Mutations in a minibinder against a bacterial SRPBCC family protein

Target sequence: MSDDGQLGTDTVVRFERVLPGPIERVWAYLTTSAHLAGWLGEGTIEPRAGGAVDIGKGHIRGIVTQWKPPRLLAYTWNVFGPDDVESPFPESYVMIELKPHGDDVLLTLTHRPILAGFEGLTRTGWHTLLDMLGALLRGEEPEPRQVLMERNRLRYGVEKLPG

Starting binder, 85 residues: MSEKEQLLKDLKEVVKKTMAIHLKKHPEISEERRKEIVEKATEEFMEEQGEQIAEELPGPVMPKEQVDLIKEKVLEFLKKNYGIN

Predicted structure:
Amino acid sequence: MSDDGQLGTDTVVRFERVLPGPIERVWAYLTTSAHLAGWLGEGTIEPRAGGAVDIGKGHIRGIVTQWKPPRLLAYTWNVFGPDDVESPFPESYVMIELKPHGDDVLLTLTHRPILAGFEGLTRTGWHTLLDMLGALLRGEEPEPRQVLMERNRLRYGVEKLPG
Amino acid sequence: MSEKEQLLKDLKEVVKKTMAIHLKKHPEISEERRKEIVEKATEEFMEEQGEQIAEELPGPVMPKEQVDLIKEKVLEFLKKNYGIN
């Protein structure tokens, strides 16, 4: 391994969504276990830099890297199988920023680095989860996750099941 | 490289690591033999099932669904073809 800096190009997935306010409510949906369960999954995000992230009973494990309510949440993203103590996937980083947008809130989400082959699937997944989040914030019942996933696979041209 | 070729390449590395992680639970198999099995079984698994799995993947944002699919298929393959539970 060289001591020199290397030129690299990370694959980044980025979304922007305009969501109903107030911004503190959007923040609560990003960070509070009761609300997280409705879109991202059951779990907890400890409310501080260095805090633990645990979503889906250990399927996502990470560390909060930025905690600046109500505007900036960032954490690491590590994917694990059941009963595993090691991840077969490389670590990645999620950053979510909230800004006022008139009476609404502009949410920006980035996720990097993404394995290049998984770009379409990662876009499919976040599009689905953000659709669910938006529905909850609007007081609506989200469509079933599986329905959204299938529709969003088509949207991003991801390999799909026959038929 | 096409998007499909890149996905299969990246999936192969995930499969390889999934197998390696599981084989660490089998200390009765020497480390040298475990590495040999991982290399060979990964190639065989990808040849047999790689494209089908790539078509079914939910992606790393849906970790439970994705990991359950990959791990279940890998563990079934190892049990059937290598007698490793």
């Amino acid at each position: 391994m060289s001591d020199d800096g290397q030129l690299g190009t990370d694959t980044v997935v980025r979304f922007e969504r305009v969501l109903p306010g107030p911004i503190e409510r959007v923040w609560a949906y990003l960070t509070t276990s009761a609300h997280l369960a409705g879109w991202l999954g059951e779990g907890t995000i400890e409310p501080r830099a260095g805090g633990a992230v645990d979503i889906g009973k250990g399927h996502i494990r990470g560390i909060v890297t930025q905690w600046k309510p109500p505007r900036l949440l960032a954490y690491t993203w590590n994917v694990f199988g059941p009963d595993d103590v090691e991840s077969p996937f490389p670590e990645s980083y999620v950053m979510i920023e909230l800004k006022p947008h008139g009476d609404d809130v502009l949410l920006t989400l980035t996720h990097r680095p993404i394995l290049a082959g998984f770009e379409g699937l990662t876009r499919t997944g976040w599009h689905t989860l953000l659709d669910m989040l938006g529905a909850l914030l609007r007081g609506e019942e989200p469509e079933p996750r599986q329905v959204l996933m299938e529709r969003n696979r088509l949207r991003y041209g991801v390999e799909k099941l026959p038929g | 490289m096409s998007e499909k070729e890149q996905l299969l390449k990246d999936l192969k590395e995930v499969v390889k690591k999934t197998m390696a992680i599981h084989l660490k639970k089998h200390p009765e198999i020497s480390e040298e033999r475990r590495k040999e099995i991982v290399e060979k079984a990964t190639e065989e698994f990808m040849e047999e099932q790689g494209e089908q799995i790539a078509e079914e993947l939910p992606g790393p944002v849906m970790p439970k669904e994705q990991v359950d699919l990959i791990k279940e298929k890998v563990l079934e393959f190892l049990k059937k073809n290598y007698g490793i539970n």

The site combines target strands (H59, I60, W77, V79, F80), helices (including L121, G125, W126, L129, R145, M149 and R153) and loops (notably G81 to P90 and L115 to F118). In the starting design, the binder's helix 1 lies along those loops, its own loop from L57 to P63 reaches the helices and strands, and its helix 3 meets target H59, F89 and residues around P82. All structures here are computed, and every statement about binding comes from a prediction, not a measurement. The starting design is the current lead until a variant replaces it.

Trial 1. Applied to the starting design, P58V+P63D is predicted to favor binding. Both mutations remove prolines from the binder's loop, and the pose shifts. V58 only grazes target L121 and R153, much as proline did. D63 gives up proline's packing on target H59, I60 and V79 and sits loosely by H59, R145 and M149. Binder P60 gains target G125 and M149, and binder V61 gains target F118, while some packing elsewhere is lost. The loop may settle better without those rigid rings, but this trial cannot divide the credit. Both mutations are carried forward.

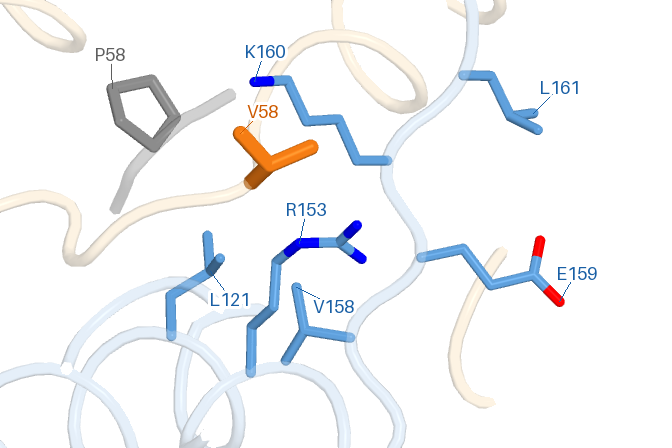
P58V near target L121 and R153, with the old binder laid onto the new pose; the old side chain is gray, the new one orange and target residues blue. The close-ups each come from a single predicted structure, whose polar contacts are dashed; the discussion ignores those that don't recur across predictions.

Trial 2. With L7Q, the binder is expected to hold the target far more loosely than the current lead does. In helix 1, L7 packs on target G117 and F118. Glutamine keeps only G117, which neighboring binder Q6 stops touching. A polar amide is probably a poor substitute for leucine against an aromatic ring.

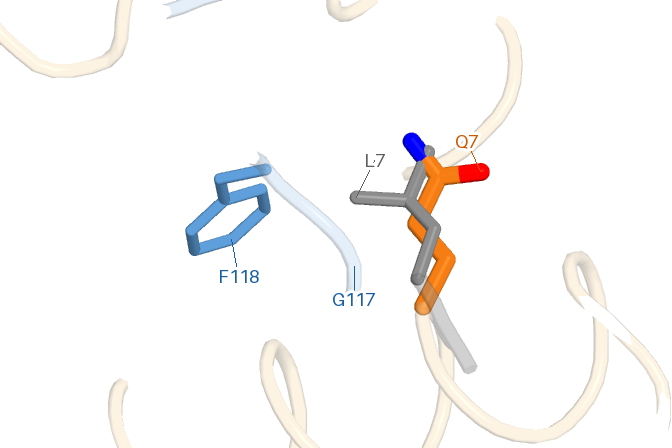
L7Q beside target G117 and F118.

Trial 3. The L7P variant, built from the current lead, is modelled as much the weaker binder. Proline touches target A116 and G117 but misses F118, and the pose shifts, taking binder P60 off target G125 and M149. Proline may also distort helix 1, though the loss of F118, shared with glutamine, is the simpler explanation.

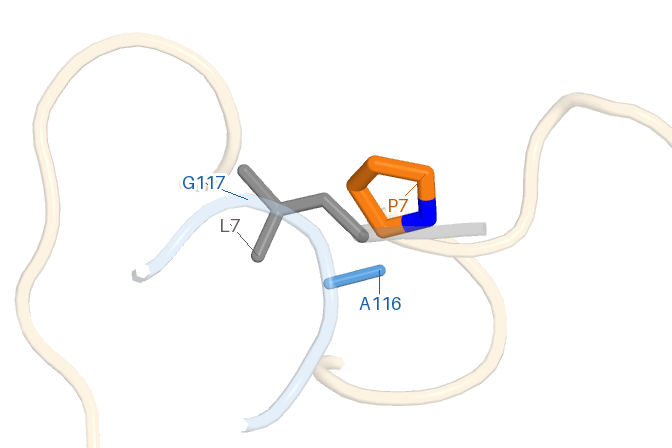
L7P beside target A116 and G117, with the old binder laid onto the new pose.

Trial 4. According to the prediction, K64Y binds far worse than the current lead. K64, at the start of helix 3, packs on target H59. The tyrosine variant has no reliable placement on the target, so its contacts cannot be read. A broad ring may not fit where a slender, flexible chain does.

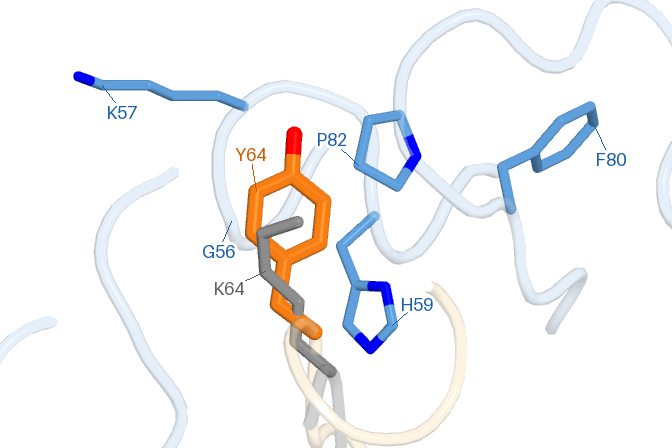
K64Y with target K57, H59, F80 and P82.

Trial 5. D10M, compared with the current lead, produces much looser predicted binding. In helix 1, D10 packs on target L115 and F118 and hydrogen-bonds to the backbone of A116 and G117. Methionine keeps only the L115 contact. It cannot match a carboxylate as an acceptor for backbone amides, so a polar anchor is probably what goes missing.

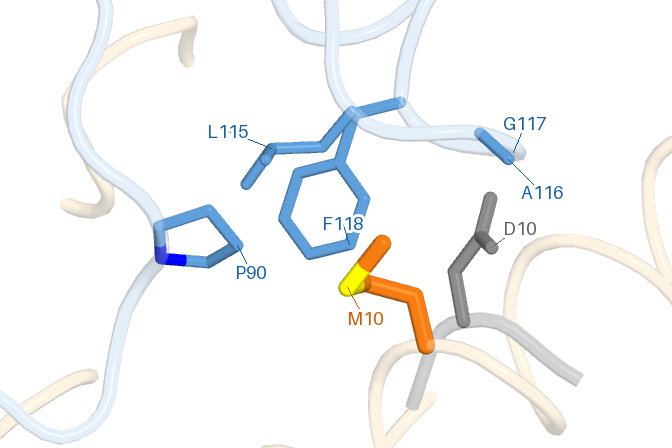
D10M beside target L115, A116, G117 and F118.

Trial 6. Applied to the current lead, K64M disfavors binding in the model, though less severely than tyrosine. Methionine still packs on target H59, but the backbone hydrogen bond from binder M62 to that histidine disappears, and a new contact between binder E55 and target K160 does not compensate. Both replacements remove a positive charge, which may matter, although lysine shows no salt bridge to the target here.

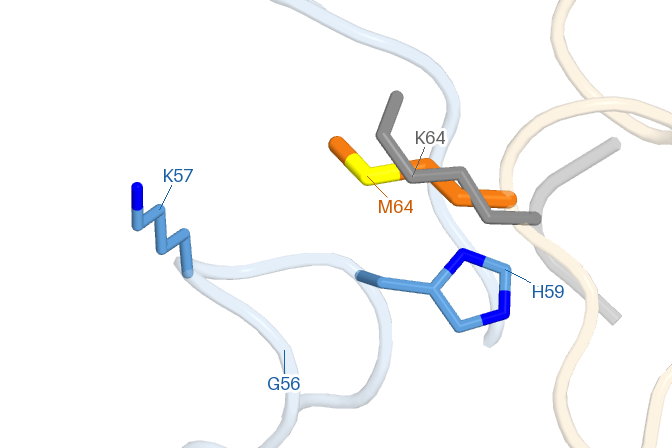
K64M beside target G56, K57 and H59.

Trial 7. With V58P, the binder is predicted to hold the target more loosely. Valine's light touch on target L121 and R153 gives way to no consistent contact. Because this restores one proline while keeping D63, it shows that valine contributes in this background. So little contact is at stake that loop conformation is the likelier reason.

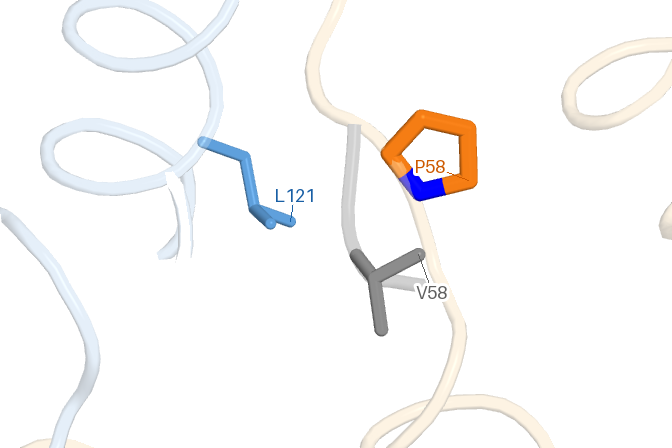
V58P near target L121, with the old binder laid onto the new pose.

Trial 8. The I21H variant is computed to be a far weaker binder than the current lead. I21, in helix 1, packs on target E86 and P88, whereas with histidine the model finds no convincing arrangement of the complex. A flat, polar ring plausibly suits the surface of P88 less well than a branched hydrocarbon.

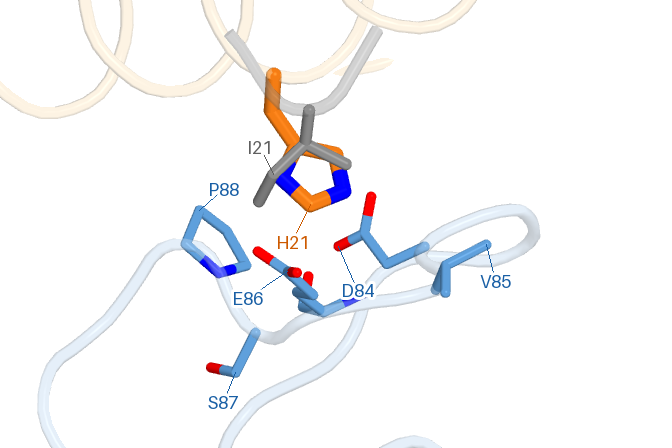
I21H beside the target loop from D84 to P88.

Trial 9. According to the prediction, V61I binds better than the current lead. In the binder's loop, V61 packs on target F89, F118 and L121. Isoleucine keeps both phenylalanines and drops L121, while binder M62 gains target W126 and binder E55 gains target K160. The extra carbon may fill the space by the rings better and help seat the neighboring methionine. V61I joins the current lead.

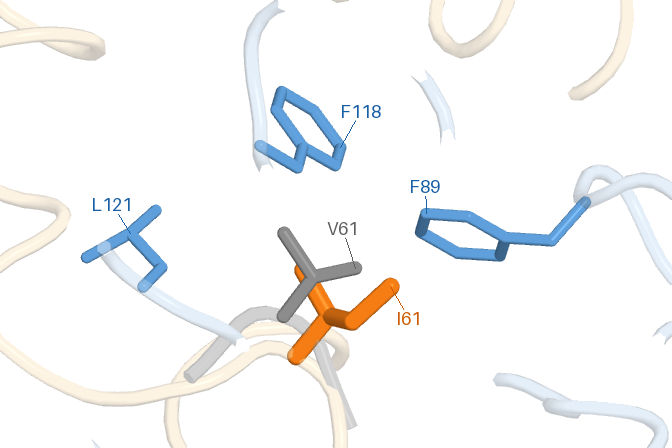
V61I among target F89, F118 and L121.

Trial 10. G59E+V67F, compared with the current lead, produces looser predicted binding. In the loop, binder G59 only brushes target L121 and M149, while glutamate packs on G125 and M149. In helix 3, F67 keeps valine's contacts with target V79 and F89, loses H59 and adds F80, G81 and P88. However, binder P60 leaves target G125 and M149, and binder M62 loses its hydrogen bond to target H59. The added bulk seems to displace useful loop contacts, but neither mutation can be blamed individually.

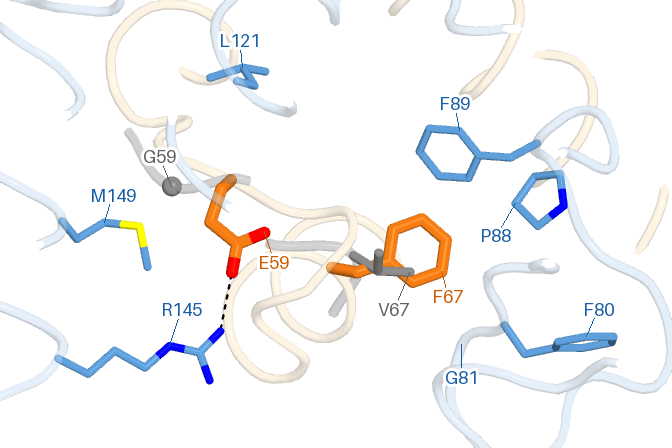
G59E+V67F with target F80, G81, P88, F89, L121 and M149.

Trial 11. Applied to the current lead, D10W+L11W is predicted to disfavor binding strongly. Before the change, D10 hydrogen-bonds to the backbone of target A116 and G117, and binder L11 makes only marginal contact with target F118. Afterward, the binder has no dependable pose. Losing the aspartate would fit the D10M result, but crowding by either tryptophan is also possible.

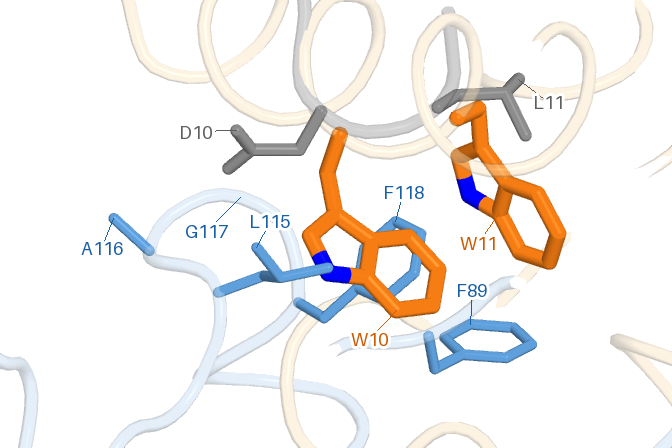
D10W+L11W near target F89 and L115 to F118, with the variant laid onto the earlier design's pose.

Trial 12. With I61L, the binder is expected to hold the target more tightly than the current lead does. Leucine retains target F89 and F118, adds V79 and forms a backbone hydrogen bond to target H59, although binder E55 loses target K160. Leucine has the same size as isoleucine but branches farther from the backbone, which may extend its reach and let the main chain approach the strand. I61L is carried forward.

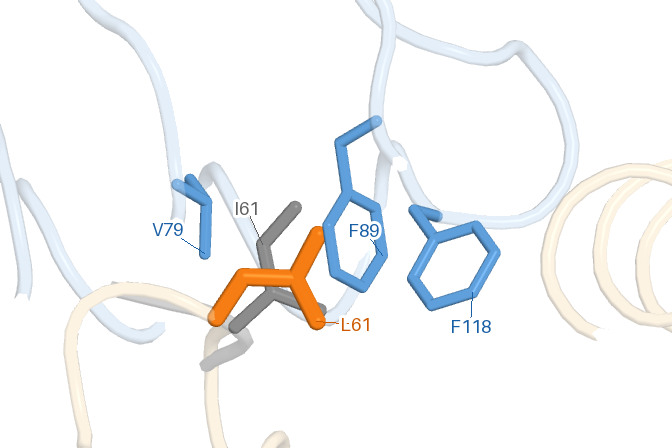
I61L among target V79, F89 and F118.

Trial 13. The K17Y variant is modelled as a much weaker binder than the current lead. K17, in helix 1, packs on target P88. Although aromatic rings often stack well on proline, this variant cannot be placed with confidence, leaving no contacts to explain the result.

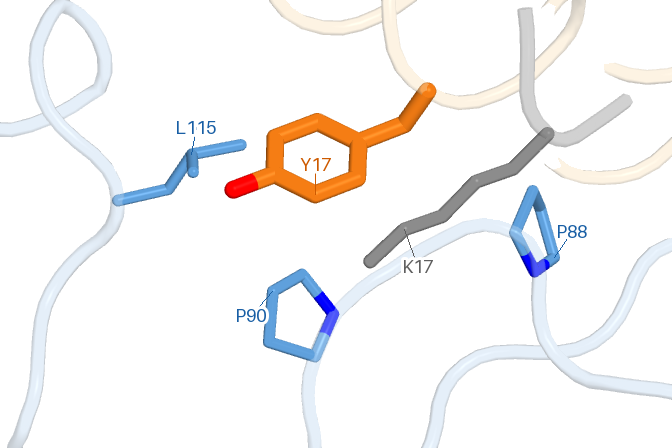
K17Y near target P88, P90 and L115.

Trial 14. According to the prediction, D63R binds far worse than the current lead, in which D63 forms a salt bridge with target R145. Arginine puts a positive charge beside that residue instead. Binder L61 also loses target V79 and F89 while gaining W77, and binder V58 loses target R153. Repulsion probably unsettles the loop well beyond the mutated position.

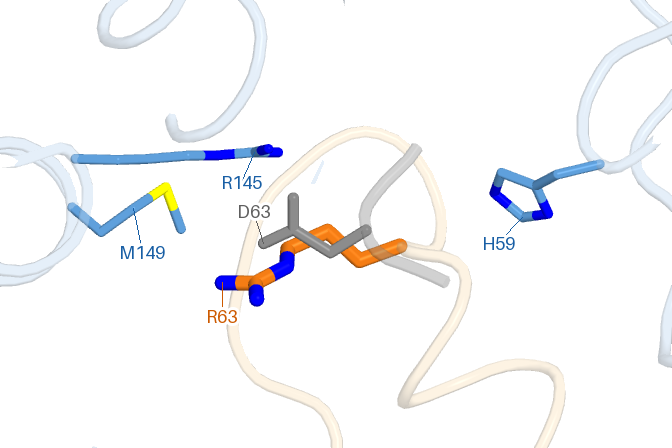
D63R with target H59, R145 and M149.

Trial 15. I21W, compared with the current lead, produces much looser predicted binding. Tryptophan packs on target V85 and E86 but loses isoleucine's contact with P88, and binder V14 picking up P88 does not make up for it. With histidine also faring badly, this position appears to prefer a compact aliphatic side chain to a ring.

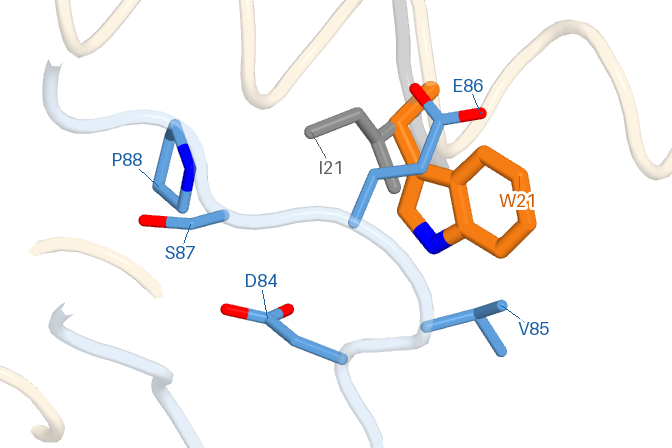
I21W beside target V85, E86, S87 and P88.

The best design overall is the one from trial 12. It differs from the start by P58V+V61L+P63D, has a confidently modelled interface and is predicted to bind far better.

Final binder: MSEKEQLLKDLKEVVKKTMAIHLKKHPEISEERRKEIVEKATEEFMEEQGEQIAEELVGPLMDKEQVDLIKEKVLEFLKKNYGIN

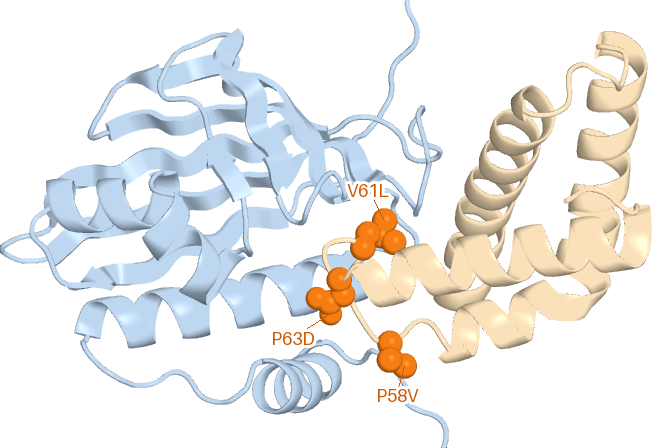
The final complex, with the target pale blue, the binder pale orange and the side chains that differ from the start as orange spheres.

The predictions favor a binder whose loop lays hydrophobic side chains against the target's aromatic and aliphatic residues. Position 61 does best with leucine, ahead of isoleucine and valine, reaching target V79, F89 and F118 while its backbone bonds to H59. Beside it, binder M62 covers target W77, G125, W126 and L129, and binder P60 covers G125 and M149, though neither is mutated in these trials. Position 58 prefers valine to proline, and aspartate at 63 complements target R145.

On helix 1, the predictions favor leucine at 7 against target F118, aspartate at 10 for the backbone of target A116 and G117, and lysine at 17 and isoleucine at 21 against target P88. On helix 3, lysine at 64 is preferred beside target H59. They argue against a positive charge facing target R145, glutamine or proline at 7, losing the carboxylate at 10, and aromatic rings at 17, 21 or 64. They also discourage added bulk that comes at the expense of the loop's existing contacts.